The target is a BON domain-containing protein from Paraburkholderia.

Target sequence: MTEASGGMTAPINPKDNFALRRRVYAAIAQHKEINAGNISVVVKRGVVTLDGTVADASQVGEATEITKGVPGVTSVTNRLTVKKPFGSQ

Starting minibinder: SPYSPSFIKLKIENHRLNELLARRKKVSEDTKDDLGMAMDMAADIVDDGGDEKKGKRILRRSIRIIKRLLN

Every structure and outcome below reflects a computed prediction of the interface, not a laboratory measurement.

## Round 1: P2D and D33Y

The binder edits P2D and D33Y are predicted to be deleterious. In the parent sequence, loop residue P2 rests against target R79, while D33 on helix 2 touches target F18 and forms a salt bridge with target K15. Tyrosine cannot keep that charge pair, which may matter, but the variant is not placed reliably enough to read its contacts.

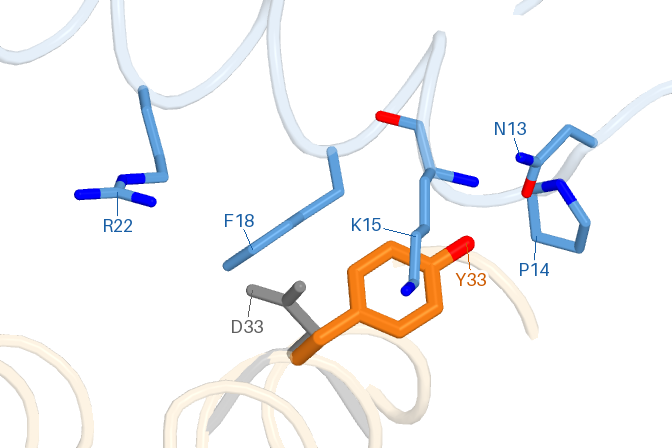
D33Y overlaid on the parent pose near target K15, F18 and R22, with the old side chain gray, the new one orange and target residues blue. Dashes in these pictures mark polar contacts in a single prediction; the discussion ignores those that don't recur across predictions.

## Round 2: D33Q and G36Q

With D33Q and G36Q, the design scores below the parent sequence, and its position on the target becomes uncertain. Glutamine removes the charge facing target K15 and adds bulk at binder position 36, whose backbone hydrogen-bonds to target R21. Either change could be responsible.

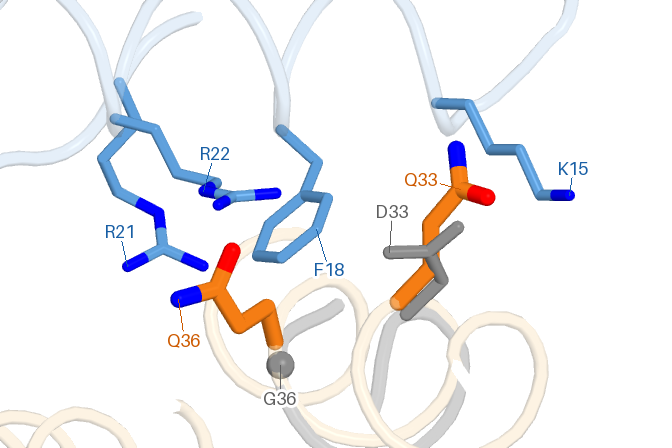
D33Q and G36Q overlaid on the parent pose, with target K15, F18, R21 and R22.

## Round 3: P2E and M37D

Pairing P2E with M37D is predicted to be deleterious. Binder P2 normally meets target R79, and M37 lies across target P14, K15 and F18. No dependable complex emerges, but a short, charged aspartate seems a poor substitute for methionine against proline and phenylalanine rings.

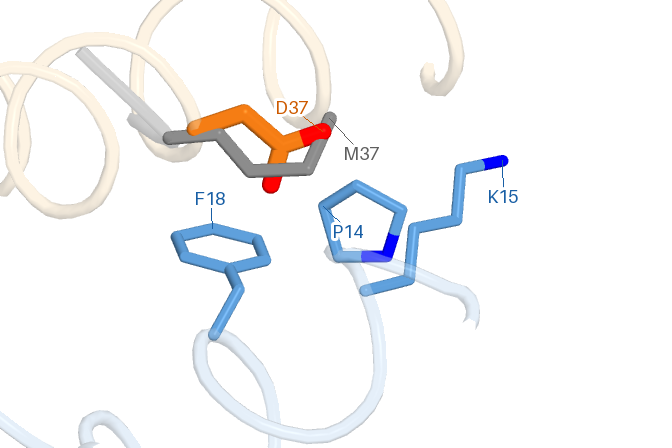
M37D superimposed on the parent pose beside target P14, K15 and F18.

## Round 4: I12M and D40T

The variant with I12M and D40T scores below the parent sequence. Binder I12 on helix 1 sits against target N38, I39 and S40, and binder D40 forms a salt bridge with target R21. The new contacts are unresolved; losing the acid could hurt, as could replacing a branched side chain with a flexible one.

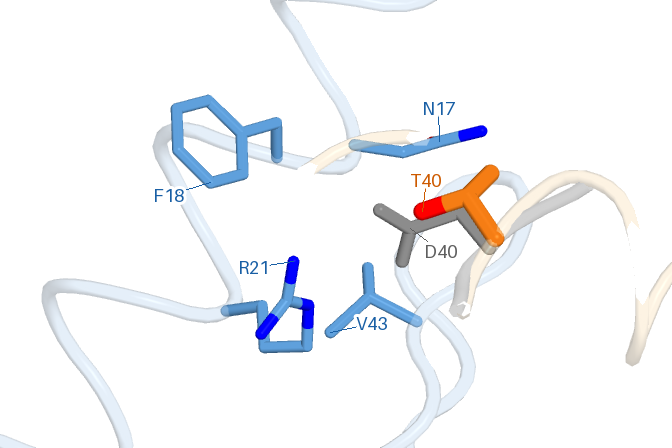
D40T overlaid on the parent pose near target N17, F18, R21 and V43.

## Round 5: I12Y and H15M

Together, I12Y and H15M are predicted to be deleterious. Tyrosine may be too large for the space I12 fills along target N38 to S40, and methionine removes the histidine ring that lies against target Y25. Without a reliable placement, both explanations are tentative.

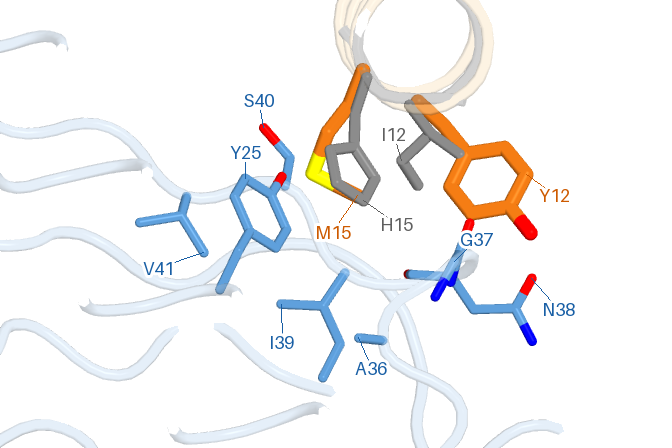
I12Y and H15M superimposed on the parent pose, with target Y25, N38, I39 and S40.

## Round 6: K32F and D44K

K32F with D44K scores below the parent sequence and yields no clear binding geometry. Binder K32 only grazes target F18, whereas binder D44 forms a salt bridge with target K44. Reversing that charge would put lysine opposite lysine, so repulsion is a plausible cause.

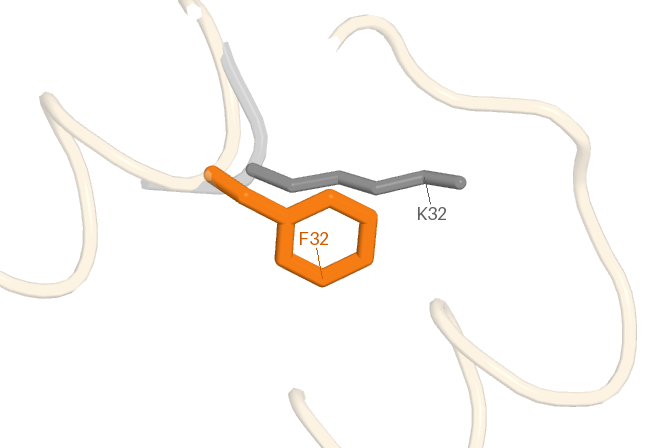
K32F overlaid on the parent pose, with no target residue close enough to draw.

## Round 7: I8S and M37Q

The edits I8S and M37Q are predicted to be deleterious. Both make a nonpolar contact residue polar: I8 leans on target D51, and M37 on the patch around target F18. The variant's contacts are uncertain, but the loss of hydrophobic surface on both helices may explain the drop.

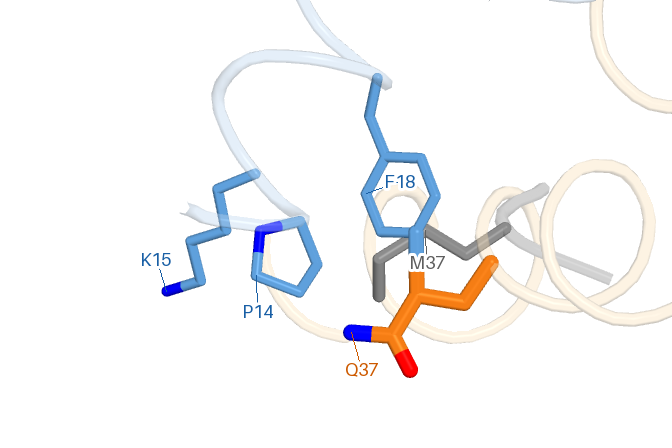
M37Q beside target P14, K15 and F18.

## Round 8: H15R and G36D

Combining H15R and G36D gives a design that scores below the parent sequence. A long, positive side chain replaces the ring against target Y25, and an acid appears where the binder backbone meets target R21. An acid should suit a neighbouring arginine, which casts suspicion on H15R, but there is no trustworthy complex to check.

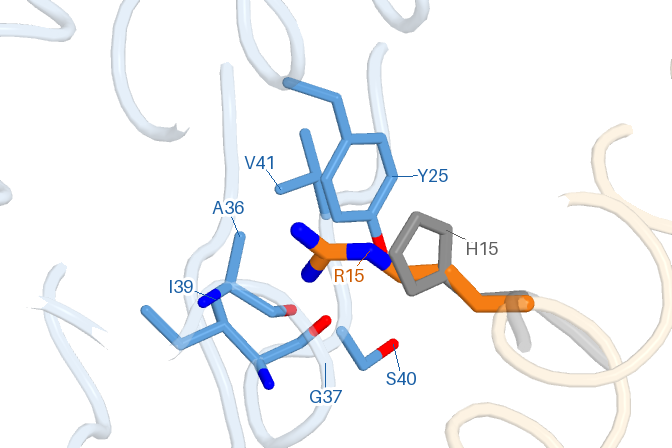
H15R overlaid on the parent pose near target Y25, A36, G37 and I39.

## Round 9: K11I and D47S

K11I with D47S is predicted to be strongly beneficial, and both edits enter the parent sequence. Binder I11 keeps the lysine's contacts with target S40 and V42 while giving up its salt bridge to target D51. Binder S47 hydrogen-bonds to target K44, which D47 only brushes. Elsewhere, binder S1 reaches target R79, and Y3 moves from target D51 to V42 and T49. This strand surface may prefer a nonpolar partner to a charged one, although the edits cannot be credited separately.

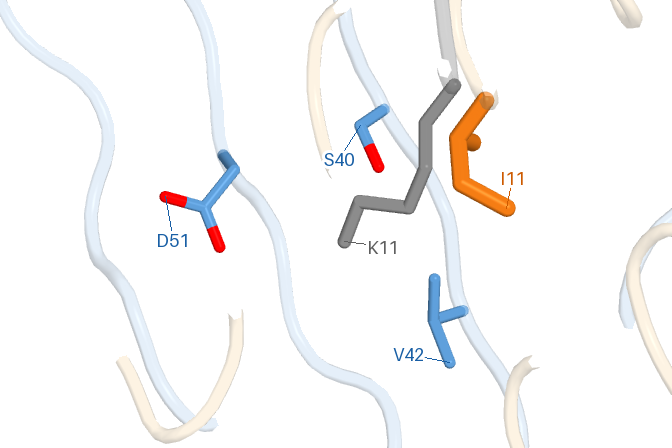
K11I with target S40, V42 and D51.

## Round 10: I8Y and I11E

With I8Y and I11E, the design scores far below the new parent sequence and has no settled position. The isoleucines together cover target S40, V42 and D51. Tyrosine may crowd that surface, while glutamate would bring a negative charge close to target D51.

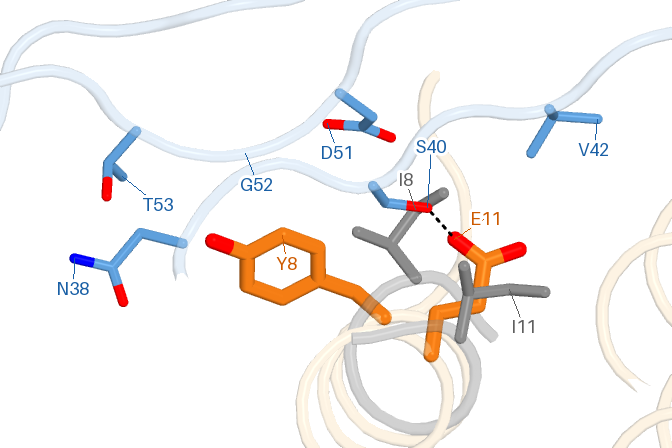
I8Y and I11E near target N38, S40, V42 and D51.

## Round 11: I12M and D48E

The pair I12M and D48E is predicted to be strongly deleterious. In the parent sequence, I12 fits against target N38 to S40, and D48 forms a salt bridge with target K44. Both edits preserve chemical class, yet the complex becomes unreliable, suggesting that shape or reach matters at one or both sites.

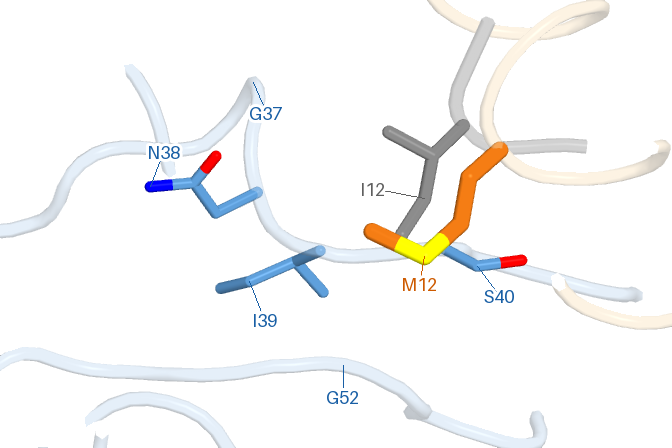
I12M beside target G37, N38, I39 and S40.

## Round 12: G36R and A43L

G36R plus A43L scores far below the parent sequence. Arginine at binder position 36 would sit by target R21, inviting repulsion, and leucine may overfill the space where A43 meets target V42. Neither idea can be confirmed, because the variant's placement is uncertain.

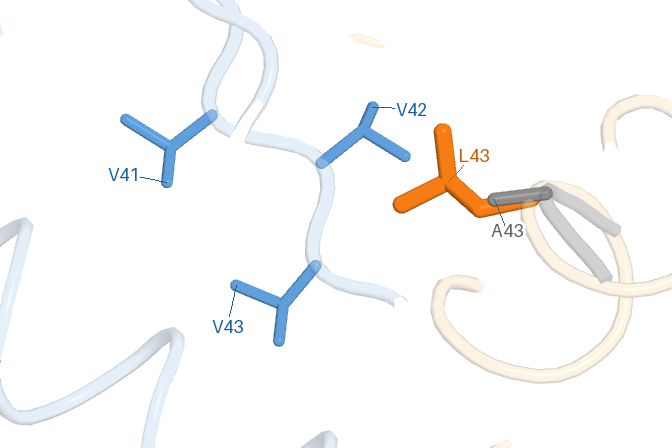
A43L superimposed on the parent pose, with target V41, V42 and V43.

## Round 13: H15K and M37I

The edits H15K and M37I are predicted to be strongly deleterious, leaving the interface undefined. Lysine offers no ring to target Y25. Isoleucine stays hydrophobic but is shorter than methionine and branched, so it may fail to span target P14, K15 and F18.

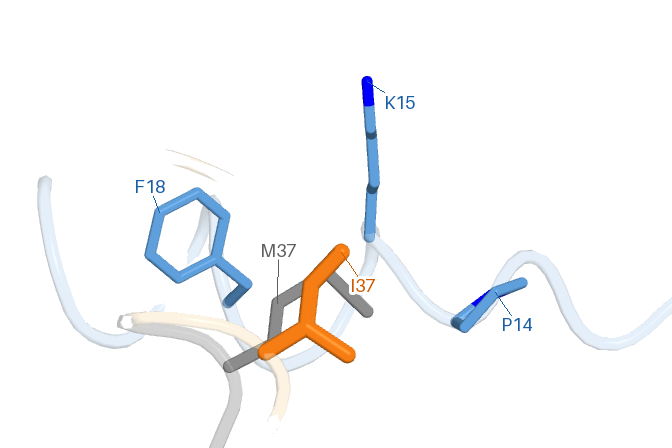
M37I overlaid on the parent pose beside target P14, K15 and F18.

## Round 14: I12L and D44A

The design carrying I12L and D44A scores far below the parent sequence and cannot be positioned with confidence. In this parent, binder D44 only skims target N17, V43 and K44, while I12 sits against target N38 to S40. Leucine's different branching may spoil that fit, though removing an acid near target K44 could also count.

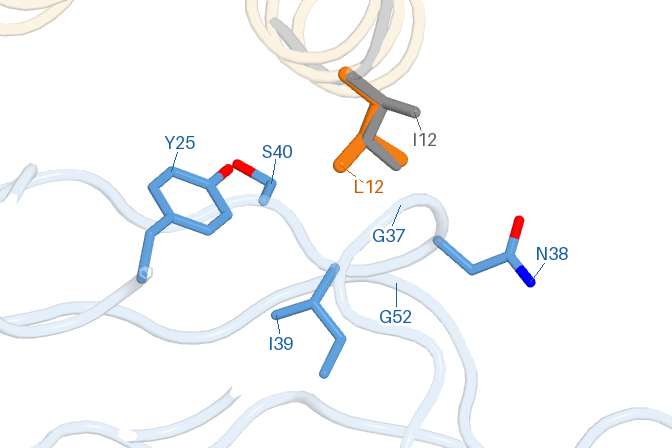
I12L superimposed on the parent pose near target Y25, N38, I39 and S40.

## Round 15: Y3E and D48W

Y3E with D48W is predicted to be strongly deleterious. Glutamate removes the aromatic ring resting on target V42 and T49, and tryptophan removes the acid paired with target K44. The new contacts are unknown, but each edit appears mismatched to the surface it would face.

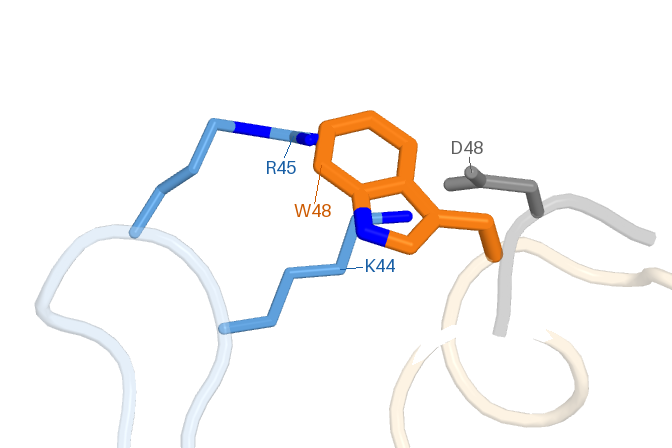
D48W overlaid on the parent pose, with target K44 and R45.

## Round 16: E29K and G36D

With E29K and G36D, the design scores far above the parent sequence, and both edits are carried forward. Binder D36 keeps the backbone hydrogen bond to target R21, adds salt bridges to target R21 and R22, and touches target F18. Binder A43 loses contact with target V42.

Position 29 has no persistent target contact before or after, so D36 is the likelier contributor, though it is not tested alone. G36D also appears in round 8, where the accompanying H15R or the earlier parent may mask its value.

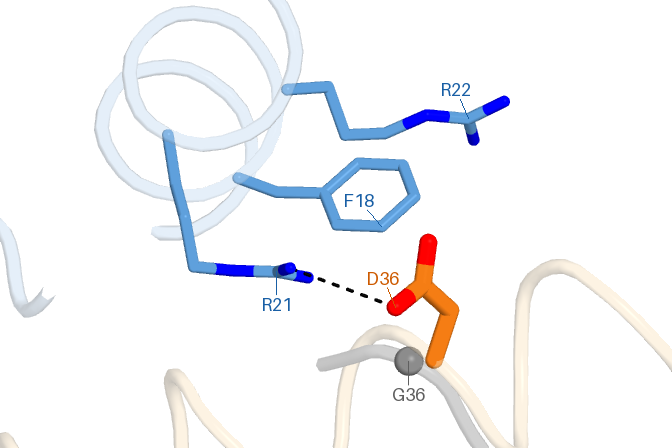
G36D with target F18, R21 and R22.

## Round 17: R24S and I45A

R24S and I45A are predicted to be beneficial and join the parent sequence. Neither binder position, 24 in a loop or 45 on helix 2, holds a lasting contact with the target in either design. The contacts do not explain this gain.

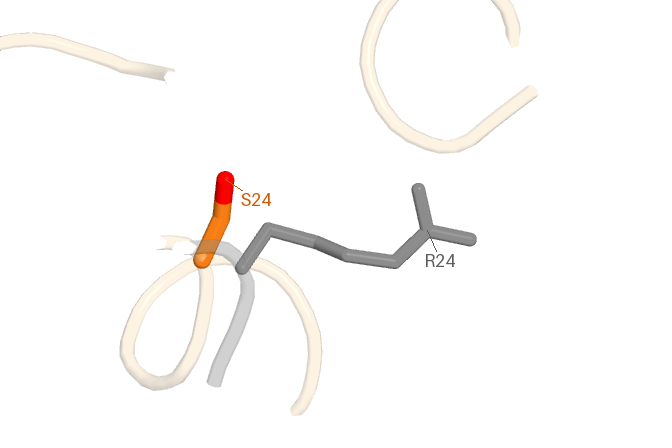
R24S, with no target residue near enough to be shown.

## Round 18: R16K and D36H

The variant with R16K and D36H scores far below the parent sequence, which is retained. Binder K16 still touches target G37 but lacks the arginine's hydrogen bonds to the G37 backbone and to target N38. Binder H36 contacts target F18 and R22 and hydrogen-bonds to target R21, but the aspartate's salt bridges are gone.

Binder D44 and D48 also lose their salt bridges to target K44. New backbone hydrogen bonds from binder A43 and V46 to that lysine, and a contact between I11 and target V42, apparently do not compensate.

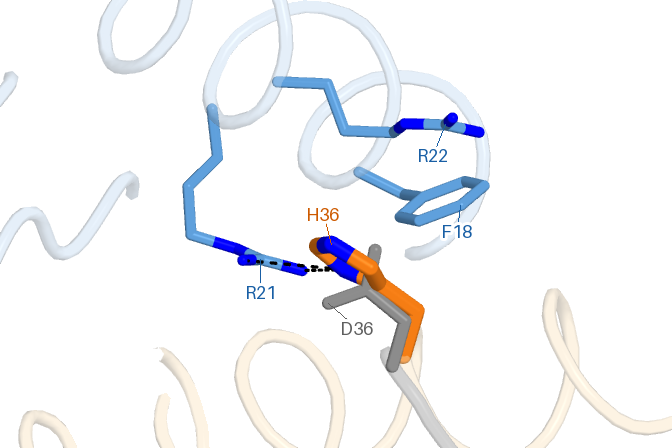
D36H with target F18, R21 and R22.

## The resulting design

The best design comes from round 17 and scores far above the start, with a confidently predicted interface. It carries K11I, R24S, E29K, G36D, I45A and D47S.

Final sequence: SPYSPSFIKLIIENHRLNELLARSKKVSKDTKDDLDMAMDMAADAVSDGGDEKKGKRILRRSIRIIKRLLN

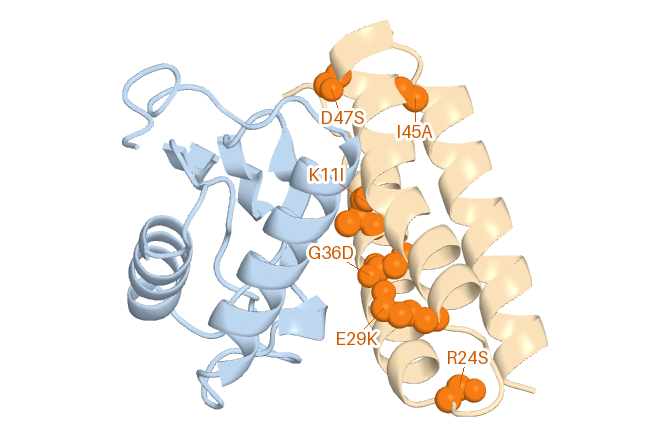
The whole final complex, with the target pale blue, the binder pale orange and side chains that differ from the start as orange spheres.

## What the predictions favor

Against the target's strands, the predictions favor closely fitting, largely nonpolar side chains. Binder I8, I11 and I12 gather around target S40, and Y3 covers target V42 and T49. Nearby, binder H15 lies against target Y25, and R16 hydrogen-bonds to target G37 and N38.

On helix 2, they favor acids facing the target's basic residues: binder D33, D36 and D40 at target R21 and R22, and binder D44 and D48 at target K44, with D48 also reaching R45. Methionines supply packing, M37 against target K15 and F18, and M39 against target R21.

The changes to avoid, by these predictions, are neutralizing or reversing those acids, making the hydrophobic contacts polar, and replacing I12, H15, R16 or M37, even with similar residues. Because every round pairs two edits, the support is firmer for this overall pattern than for any single position.